The target is an IrrE N-terminal-like domain-containing protein from Burkholderiaceae.

Target sequence: MSDADNRPYVMRGNRVAHRSAIEIVQSAETFCRLFRVSRKTRRDIAKFIESLSTRSICIDLIEDHKWLWFTDAICSPETFTILVPESTYTKACNGDETAISTICHEIGHLVLAHKAVLHNEKSAKPLQGEDAEWQADAFADYLMARMGMTPSTQLTLDFRDEE

Starting antibody Fv, numbered sequentially along each chain: VH: EVQLVQSGAEVKKPGESLKISCKGSGYTFTSYATGWVRQMPGKGLEWMGVIYAEFSAIRYSPSFQGQVTISADKSISTAYLQWSSLKASDTAMYYCARTPGLGSDDDEGRAMDVWGKGTTVTVSS VL: QSVLTQPPSASGTPGQRVTISCSGSSSTIGDNDVYWYQQLPGTAPKLFIYRDNKRPSGVPDRFSGSKSGTSASLAISGLRSEDEADYYCAAIDKKKKIPVFGTGTKVTVL

Structure prediction before any mutation:
């Protein structure tokens, strides 16, 4: 039973137009220039989040008891809005890196213009660079690193290692 | 009357594709998420995944990630569960159930409060 | 996969009280609300208890839920023949962000 294997890439999210790591970094770098993301940003995350709303990215807070149990945040490309539970927002403003990474991941979906499409097989096997969730993670990793914080994929892996 | 109407029983062969449906009626479909639950013959309930159609927010159980596709068409208040290539081990009853969406004042929390009657899928090898 | 453990069966005579346990962990029952579902033979599950101890409209008050630590319990007072069914507990696994069901308990009315 040698199933150390040649398995195809397993999509975590919607299949989207392919982007290389370099393309994602270029988009993240442009975002960071626009919003002045730096190591100083971590000193006042609330200011960073508020600045998003003045430049077309809206943040809607939802009371925790009205939030969905199966997601940490949602992006709405139709309204260019990120929806988050109040507790996630509060944790991010208090410096919680997991919460900050969650918000950065959703920013990635908006900036990279992810649409829920391309799900019905073009027959070609899926690639990592076609995974909307991988792309948003790579975007968030860049932002987290720019702020001097732990990359998002490393925080996610801690939970998966226990499976 | 609030209800979830599921598509009829299916008899398939291994390797065939299948898409079953769950239509919500008597409520605002986009105010709720729709989940899928498998019950193999003589076995318990297994949660498969969920979609919140308003924002196409989807979550799969790790056991079903990559094995099925969950989708929805909110214009007809319908959620779907889909296989690209059925296996004999996919033989089971499949239920859909709703759970409150964003902004709901529903006191039931995160309960699956209304269930469809189920779709029997038989995959004979 | 995470699972909540229930006894496979429980029985009683009409009028008796039957109690069903549900054992989990800190990341399931310990941190999260518990739900109970009744499944009559050949039918879909139906919500009987939500948020540990609350009943939806239409569920008789002889059904009650409780929770202590990482365990939960469903009690059926005044057992009736129509209570013969499978009962499942459920909770969200906070680590995995998915709901998990209990193994199920078949209640038999003798």
């Amino acid at each position: 039973m040698s199933d150390a294997d040649n398995r195809p890439y397993v999509m975590r999210g919607n299949r989207v137009a392919h982007r290389s790591a370099i393309e994602i970094v270029q988009s993240a770098e442009t975002f960071c220039r626009l919003f002045r993301v730096s190591r100083k940003t971590r000193r006042d995350i609330a200011k960073f989040i508020e600045s998003l709303s003045t430049r077309s990215i809206c943040i809607d807070l939802i009371e925790d008891h009205k939030w969905l149990w199966f997601t940490d945040a949602i992006c709405s490309p139709e309204t260019f809005t990120i929806l988050v539970p109040e507790s996630t927002y509060t944790k991010a403003c208090n410096g919680d890196e997991t919460a900050i990474s969650t918000i950065c991941h959703e920013i990635g979906h908006l900036v990279l213009a992810h649409k829920a499409v391309l799900h019905n097989e073009k027959s070609a096997k899926p690639l990592q660079g076609e995974d909307a969730e991988w792309q948003a993670d790579a975007f968030a990793d860049y932002l987290m690193a720019r702020m001097g914080m732990t990359p998002s994929t490393q925080l996610t892996l801690d939970f998966r290692d226990e499976e | 009357e609030v209800q979830l109407v599921q598509s009829g029983a299916e008899v398939k062969k291994p390797g065939e594709s299948l898409k079953i449906s769950c239509k919500g009626s008597g409520y605002t479909f986009t105010s709720y998420a729709t989940g899928w639950v498998r019950q193999m013959p003589g076995k318990g309930l297994e949660w498969m995944g969920v979609i919140y159609a308003e924002f196409s927010a989807i979550r799969y159980s790790p056991s079903f990630q990559g094995q099925v596709t969950i989708s929805a068409d909110k214009s007809i208040s319908t959620a779907y569960l889909q296989w690209s290539s059925l296996k004999a081990s996919d033989t089971a009853m499949y239920y859909c159930a709703r759970t409150p969406g964003l902004g709901s004042d529903d006191d039931e929390g995160r309960a699956m409060d209304v269930w469809g009657k189920g779709t029997t899928v038989t995959v004979s090898s | 996969q995470s699972v909540l453990t229930q006894p496979p069966s429980a029985s009683g005579t009409p009028g008796q009280r039957v109690t069903i346990s549900c054992s989990g962990s800190s990341s399931t029952i310990g941190d999260n609300d518990v739900y109970w579902y009744q499944q009559l033979p050949g039918t879909a599950p139906k919500l009987f208890i939500y948020r540990d101890n609350k009943r939806p409209s239409g569920v008789p008050d002889r059904f009650s839920g409780s929770k202590s630590g990482t365990s939960a319990s469903l009690a059926i007072s005044g057992l009736r023949s129509e209570d013969e069914a499978d009962y499942y507990c459920a909770a969200i696994d906070k680590k995995k962000k998915i709901p998990v069901f209990g193994t199920g308990t078949k209640v038999t009315v003798l």

All structures and binding effects described here are computed, not measured.

## Design 1

The heavy chain takes L to M at position 102 and R to H at 110. Heavy L102 lies against target W67, L68 and I74, and heavy R110 against W69. The predicted verdict on binding: worsened, so the starting design remains the incumbent.

The pose shifts, with methionine meeting target W67 and W69, and histidine L68 and F70. The original pair probably fits this hydrophobic loop better.

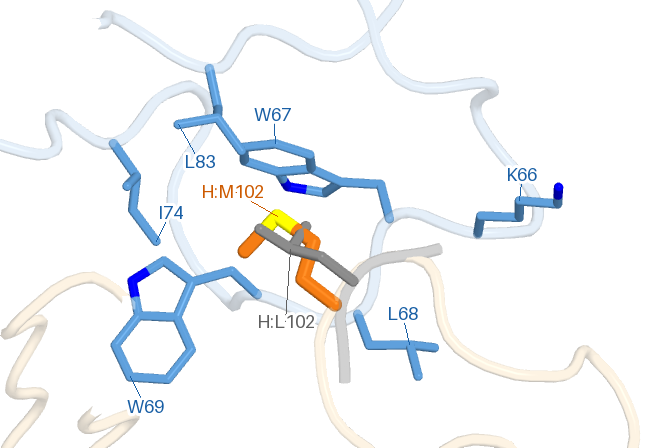
L to M at heavy 102 near target W67, W69 and I74, with the old side chain gray, the new orange and target residues blue. Only one of the repeated predictions is pictured each time, with dashes for its possible hydrogen bonds; the discussion ignores those that don't recur across predictions.

## Design 2

The heavy mutations are F to I at position 55, L to V at 102 and S to F at 104. Heavy F55 covers target I74, S76 and L83, the leucine shares I74, and the serine grazes K66. Judged against the incumbent, the predicted hold is looser. No reliable pose emerges to show why.

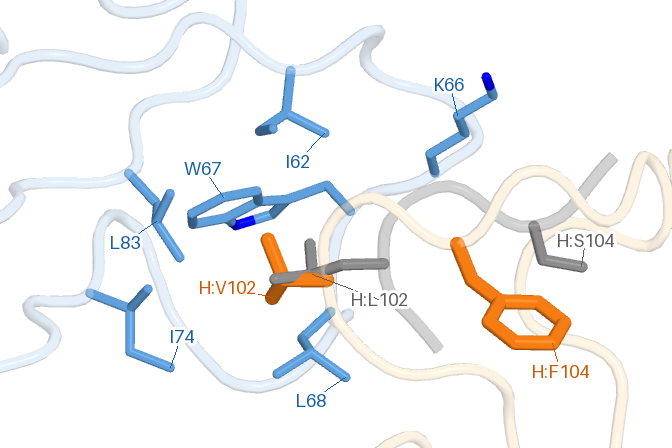
L to V at heavy 102 and S to F at heavy 104, near target K66, W67 and L68.

## Design 3

R to M at heavy position 59 joins T to Y at heavy 99 and I to V at light 92. The arginine rests on target F70 and the isoleucine on W69, which the threonine only brushes. Computed binding deteriorates versus the incumbent. The pose is uncertain, leaving the cause open.

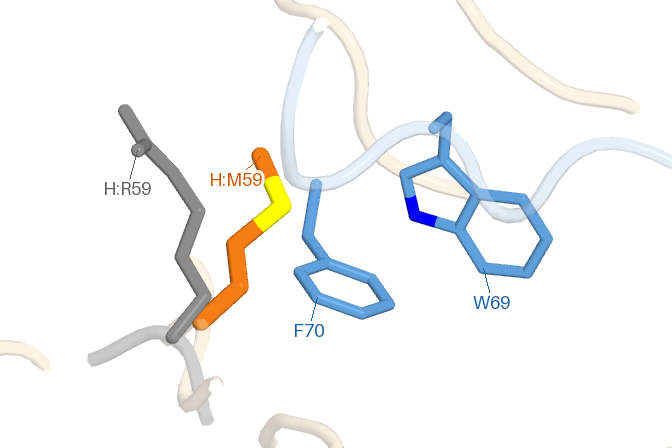
R to M at heavy 59, near target W69 and F70.

## Design 4

The heavy chain takes Y to V at position 52 and G to Y at 103. Heavy Y52 contacts target L68 and F70, while the glycine forms a backbone-to-backbone hydrogen bond with K66. Introduced together, the mutations compromise predicted affinity.

In a shifted pose, the new tyrosine hydrogen-bonds to target D60 and touches I62, but valine scarcely reaches L68 and F70. Target K66 loses the backbone bond and a salt bridge to heavy D105. These losses apparently outweigh the gains.

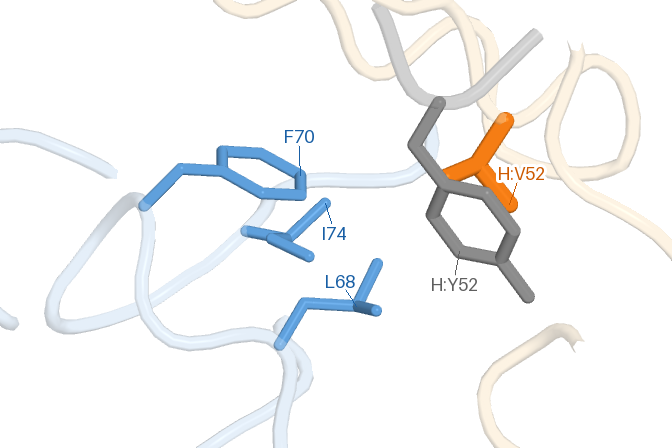
Y to V at heavy 52, near target L68 and F70.

## Design 5

A to V at heavy position 57 accompanies K to R at light 95 and K to Y at light 96. The alanine contacts target I74, and the lysines skim E162 and E163. Scoring suggests better binding, and all three mutations enter the incumbent.

Valine keeps target I74 and adds F70 and T71, while neither new light residue makes lasting contact. Fuller packing by valine is the likeliest reason, though it is not tested alone.

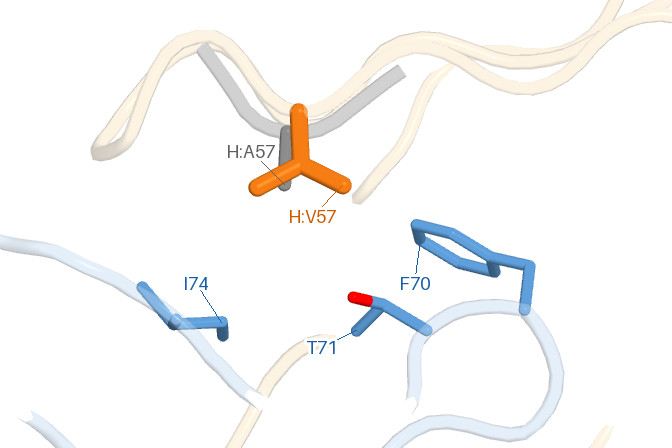
A to V at heavy 57, near target F70, T71 and I74.

## Design 6

The heavy mutations are I to V at position 58, R to K at 59 and G to P at 103. The old residues respectively graze target N14, rest on F70 and hydrogen-bond to K66. The predicted effect on the binder's hold: looser.

Valine makes no steady contact, and lysine keeps target F70. Proline, which lacks an amide hydrogen, cedes the backbone bond to heavy S104, and heavy L102 leaves target I62. The binder's loop may be distorted.

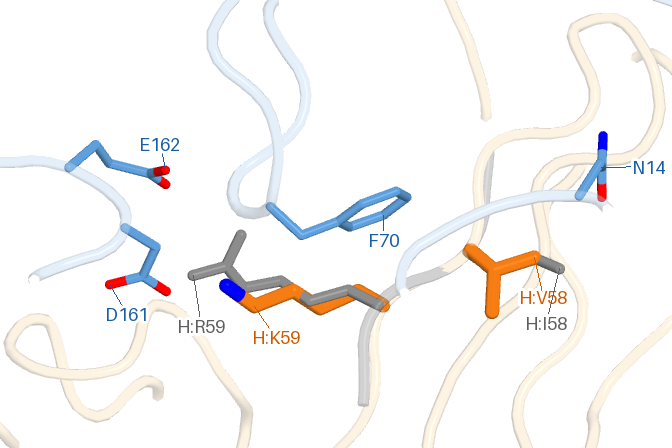
R to K at heavy 59 and I to V at heavy 58, near target N14 and F70.

## Design 7

S to N at heavy position 56 is paired with P to F at light 99. The serine brushes target N14 and A116, and the proline lies against W69. The predicted verdict on binding: improved, and both mutations are carried forward.

Phenylalanine keeps target W69, while asparagine only skims N14. Light K97 gains target F70 and T71, and heavy L102 gains I74, although heavy V50 loses W69. The benefit may come from this broader resettling.

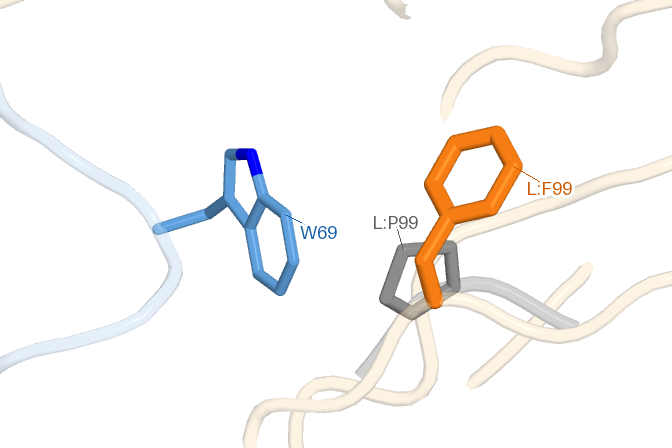
P to F at light 99, beside target W69.

## Design 8

This design combines V to Y at heavy position 50, L to Y at heavy 102 and K to I at light 97. The valine touches target F70, and the leucine I62, W67, L68 and I74. The lysine lies along target F70 and T71 and forms a salt bridge with D72. Against the incumbent, the modelled hold is far looser.

No dependable pose results. Crowding by two tyrosines and removal of the lysine's charge are plausible causes.

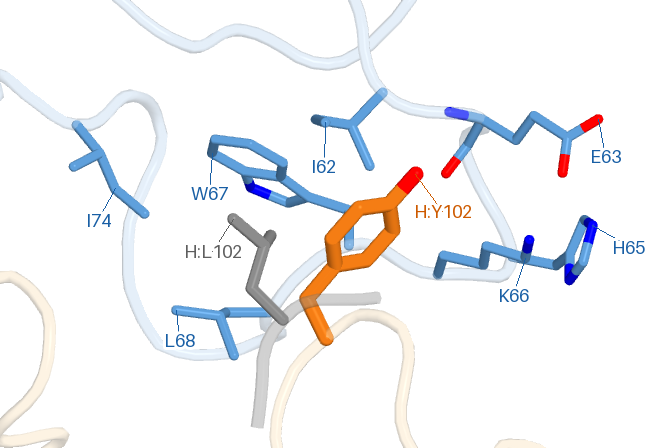
L to Y at heavy 102, laid onto the earlier design's pose, near target I62, W67, L68 and I74.

## Design 9

The mutations are N to D at heavy position 56, L to T at heavy 102 and F to W at light 99. The asparagine grazes target N14, the leucine occupies the patch around W67, and the phenylalanine meets W69. Predicted binding deteriorates sharply versus the incumbent.

Aspartate stays peripheral and tryptophan keeps target W69. Threonine retains target W67 and L68 and hydrogen-bonds to the K66 backbone, but gives up I62 and I74. A polar bond seems a poor substitute for that nonpolar packing.

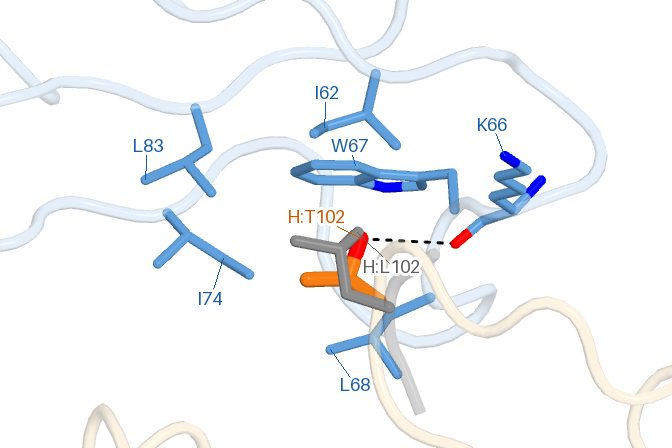
L to T at heavy 102, near target I62, K66, W67 and I74.

## Design 10

The heavy chain takes Y to S at position 32, which has no stable target contact, and G to L at 103, the backbone partner of target K66. Together they severely compromise computed affinity.

Neither new residue engages the target steadily, and heavy L102 loses target I74. The binder's loop may need glycine's flexibility, although an indirect cost from removing the tyrosine remains possible.

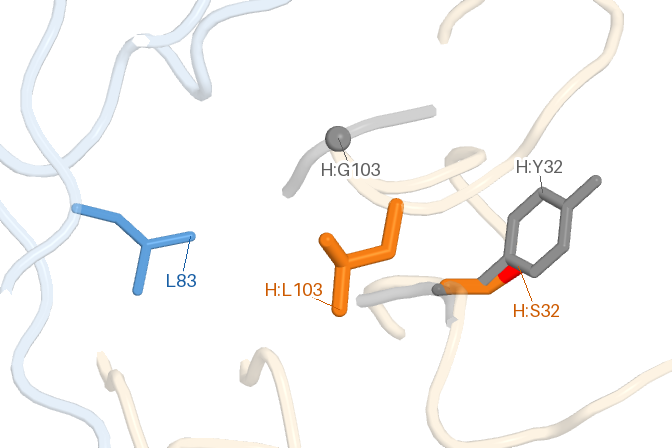
G to L at heavy 103 and Y to S at heavy 32, with target L83 and the old binder laid onto the new pose.

## Design 11

V to I at heavy position 57 joins L to P at heavy 102 and I to L at light 92. The valine contacts target F70, T71 and I74, the leucine the W67 patch, and the isoleucine W69. Scoring suggests much poorer binding. The pose is unresolved, but proline may both constrain the binder's loop and lack leucine's reach.

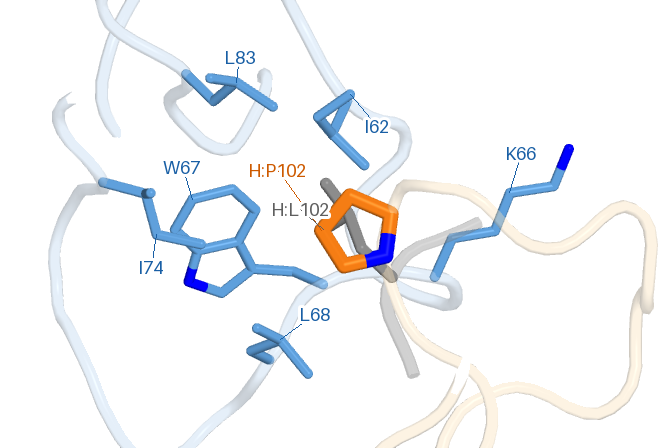
L to P at heavy 102, near target I62, W67, L68 and I74.

## Design 12

G to Q at heavy position 103 accompanies I to W at light 92 and K to M at light 97. The glycine bonds to target K66, the isoleucine touches W69, and the lysine pairs with D72. The expected effect on the hold: looser.

Tryptophan meets target W69 and F70, and methionine spans F70, T71, D72 and F159. However, glutamine finds no steady partner, the salt bridge disappears, and heavy W47 and light F99 leave target W69. The added packing apparently cannot repay these losses.

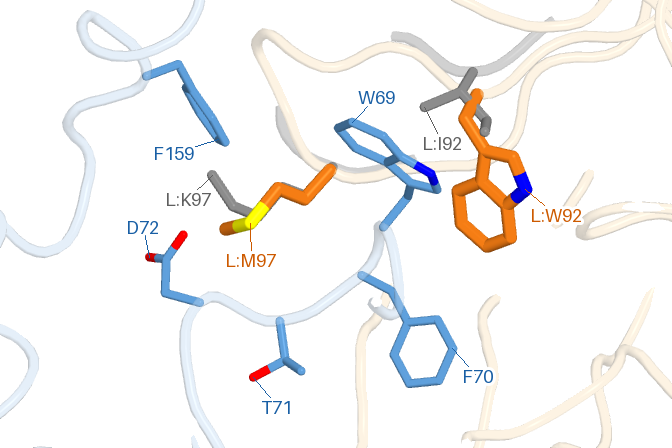
K to M at light 97 and I to W at light 92, near target W69, F70, D72 and F159.

## Design 13

The heavy mutations are F to I at position 55, which covers target I74, S76 and L83, and G to E at 103, which bonds to K66. The predicted verdict on binding: greatly worsened.

Isoleucine retains only target I74. Glutamate preserves the backbone bond and touches target I62, which heavy L102 loses. That bond alone therefore seems insufficient, and losing the ring, the glycine or both may be responsible.

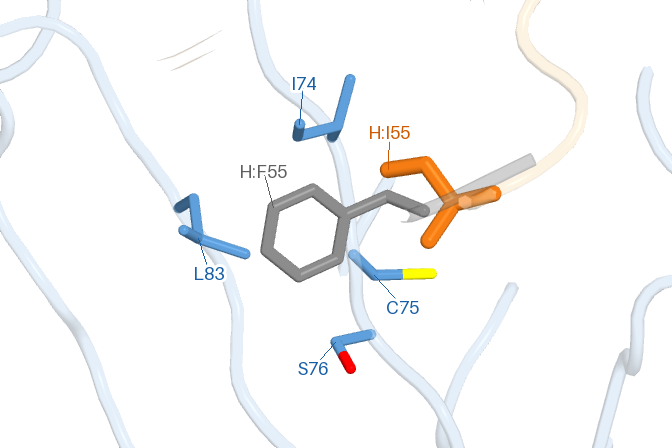
F to I at heavy 55, near target I74, S76 and L83.

## Design 14

The heavy chain takes V to A at position 50 and Y to R at 52. Both old residues contact target F70, and the tyrosine also meets L68. Judged against the incumbent, the predicted hold is far looser. Without a trustworthy pose, poorer nonpolar cover for target F70 is only a possible explanation.

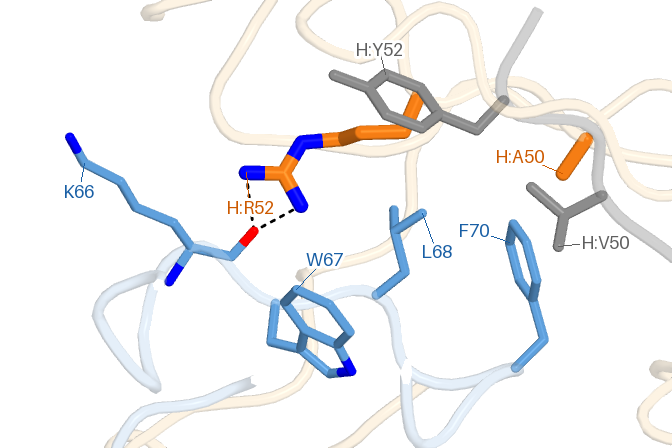
Y to R at heavy 52 and V to A at heavy 50, near target L68 and F70.

## Design 15

The light chain takes I to W at position 98 and F to V at 99. The isoleucine brushes target W69, while the phenylalanine rests against it. Predicted binding holds about steady, and the incumbent stays.

Both contacts persist, and heavy D105 gains a hydrogen bond to target H65. An aromatic ring at light 99 appears dispensable, at least in this pairing.

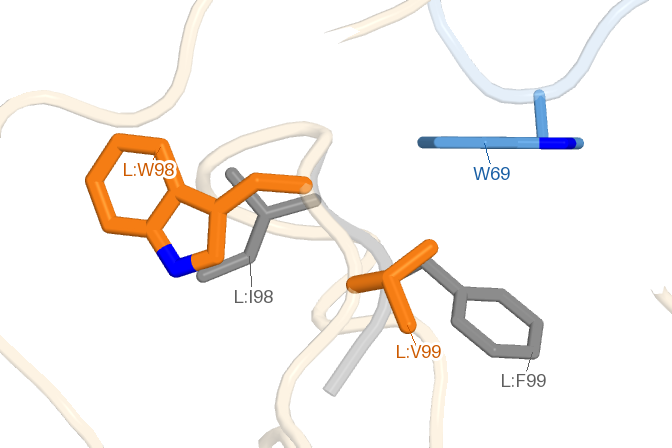
F to V at light 99 and I to W at light 98, beside target W69.

## What the predictions favor

Design 7 is the overall best, with a confidently modelled interface and far better predicted binding than the start. It carries S to N at heavy 56, A to V at heavy 57, K to R at light 95, K to Y at light 96 and P to F at light 99.

Final sequence: VH: EVQLVQSGAEVKKPGESLKISCKGSGYTFTSYATGWVRQMPGKGLEWMGVIYAEFNVIRYSPSFQGQVTISADKSISTAYLQWSSLKASDTAMYYCARTPGLGSDDDEGRAMDVWGKGTTVTVSS VL: QSVLTQPPSASGTPGQRVTISCSGSSSTIGDNDVYWYQQLPGTAPKLFIYRDNKRPSGVPDRFSGSKSGTSASLAISGLRSEDEADYYCAAIDKRYKIFVFGTGTKVTVL

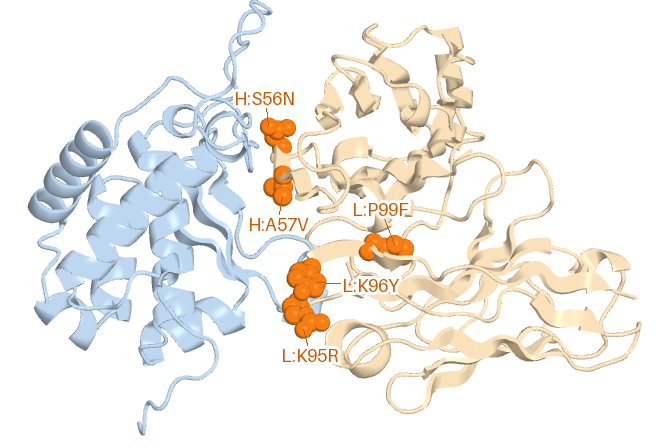
The final complex, with the target pale blue, the binder pale orange and side chains that differ from the start as orange spheres.

The predictions favor close nonpolar packing around the target's W67–F70 loop and neighboring strand residues. Heavy W47 and light I92 and F99 surround target W69, with valine also plausible at light 99. Heavy A33, V50, Y52, V57 and R59 enclose target F70, and a compact branched side chain appears to suit heavy 57. The ring of heavy F55 covers target I74, S76 and L83, while heavy L102 links the loop to I62 and I74.

The favored polar contacts are heavy G103 and Q65 bonding to the target backbone at K66 and M11, respectively, and a positive charge at light 97 facing target D72.

Because mutations always come in groups, individual preferences remain inferences. Still, every design that replaces heavy L102 or G103 is predicted to bind worse. The predictions also discourage giving up the rings at heavy 52 and 55, neutralizing light K97, or gaining new contacts at the expense of the packing around target W69 and F70.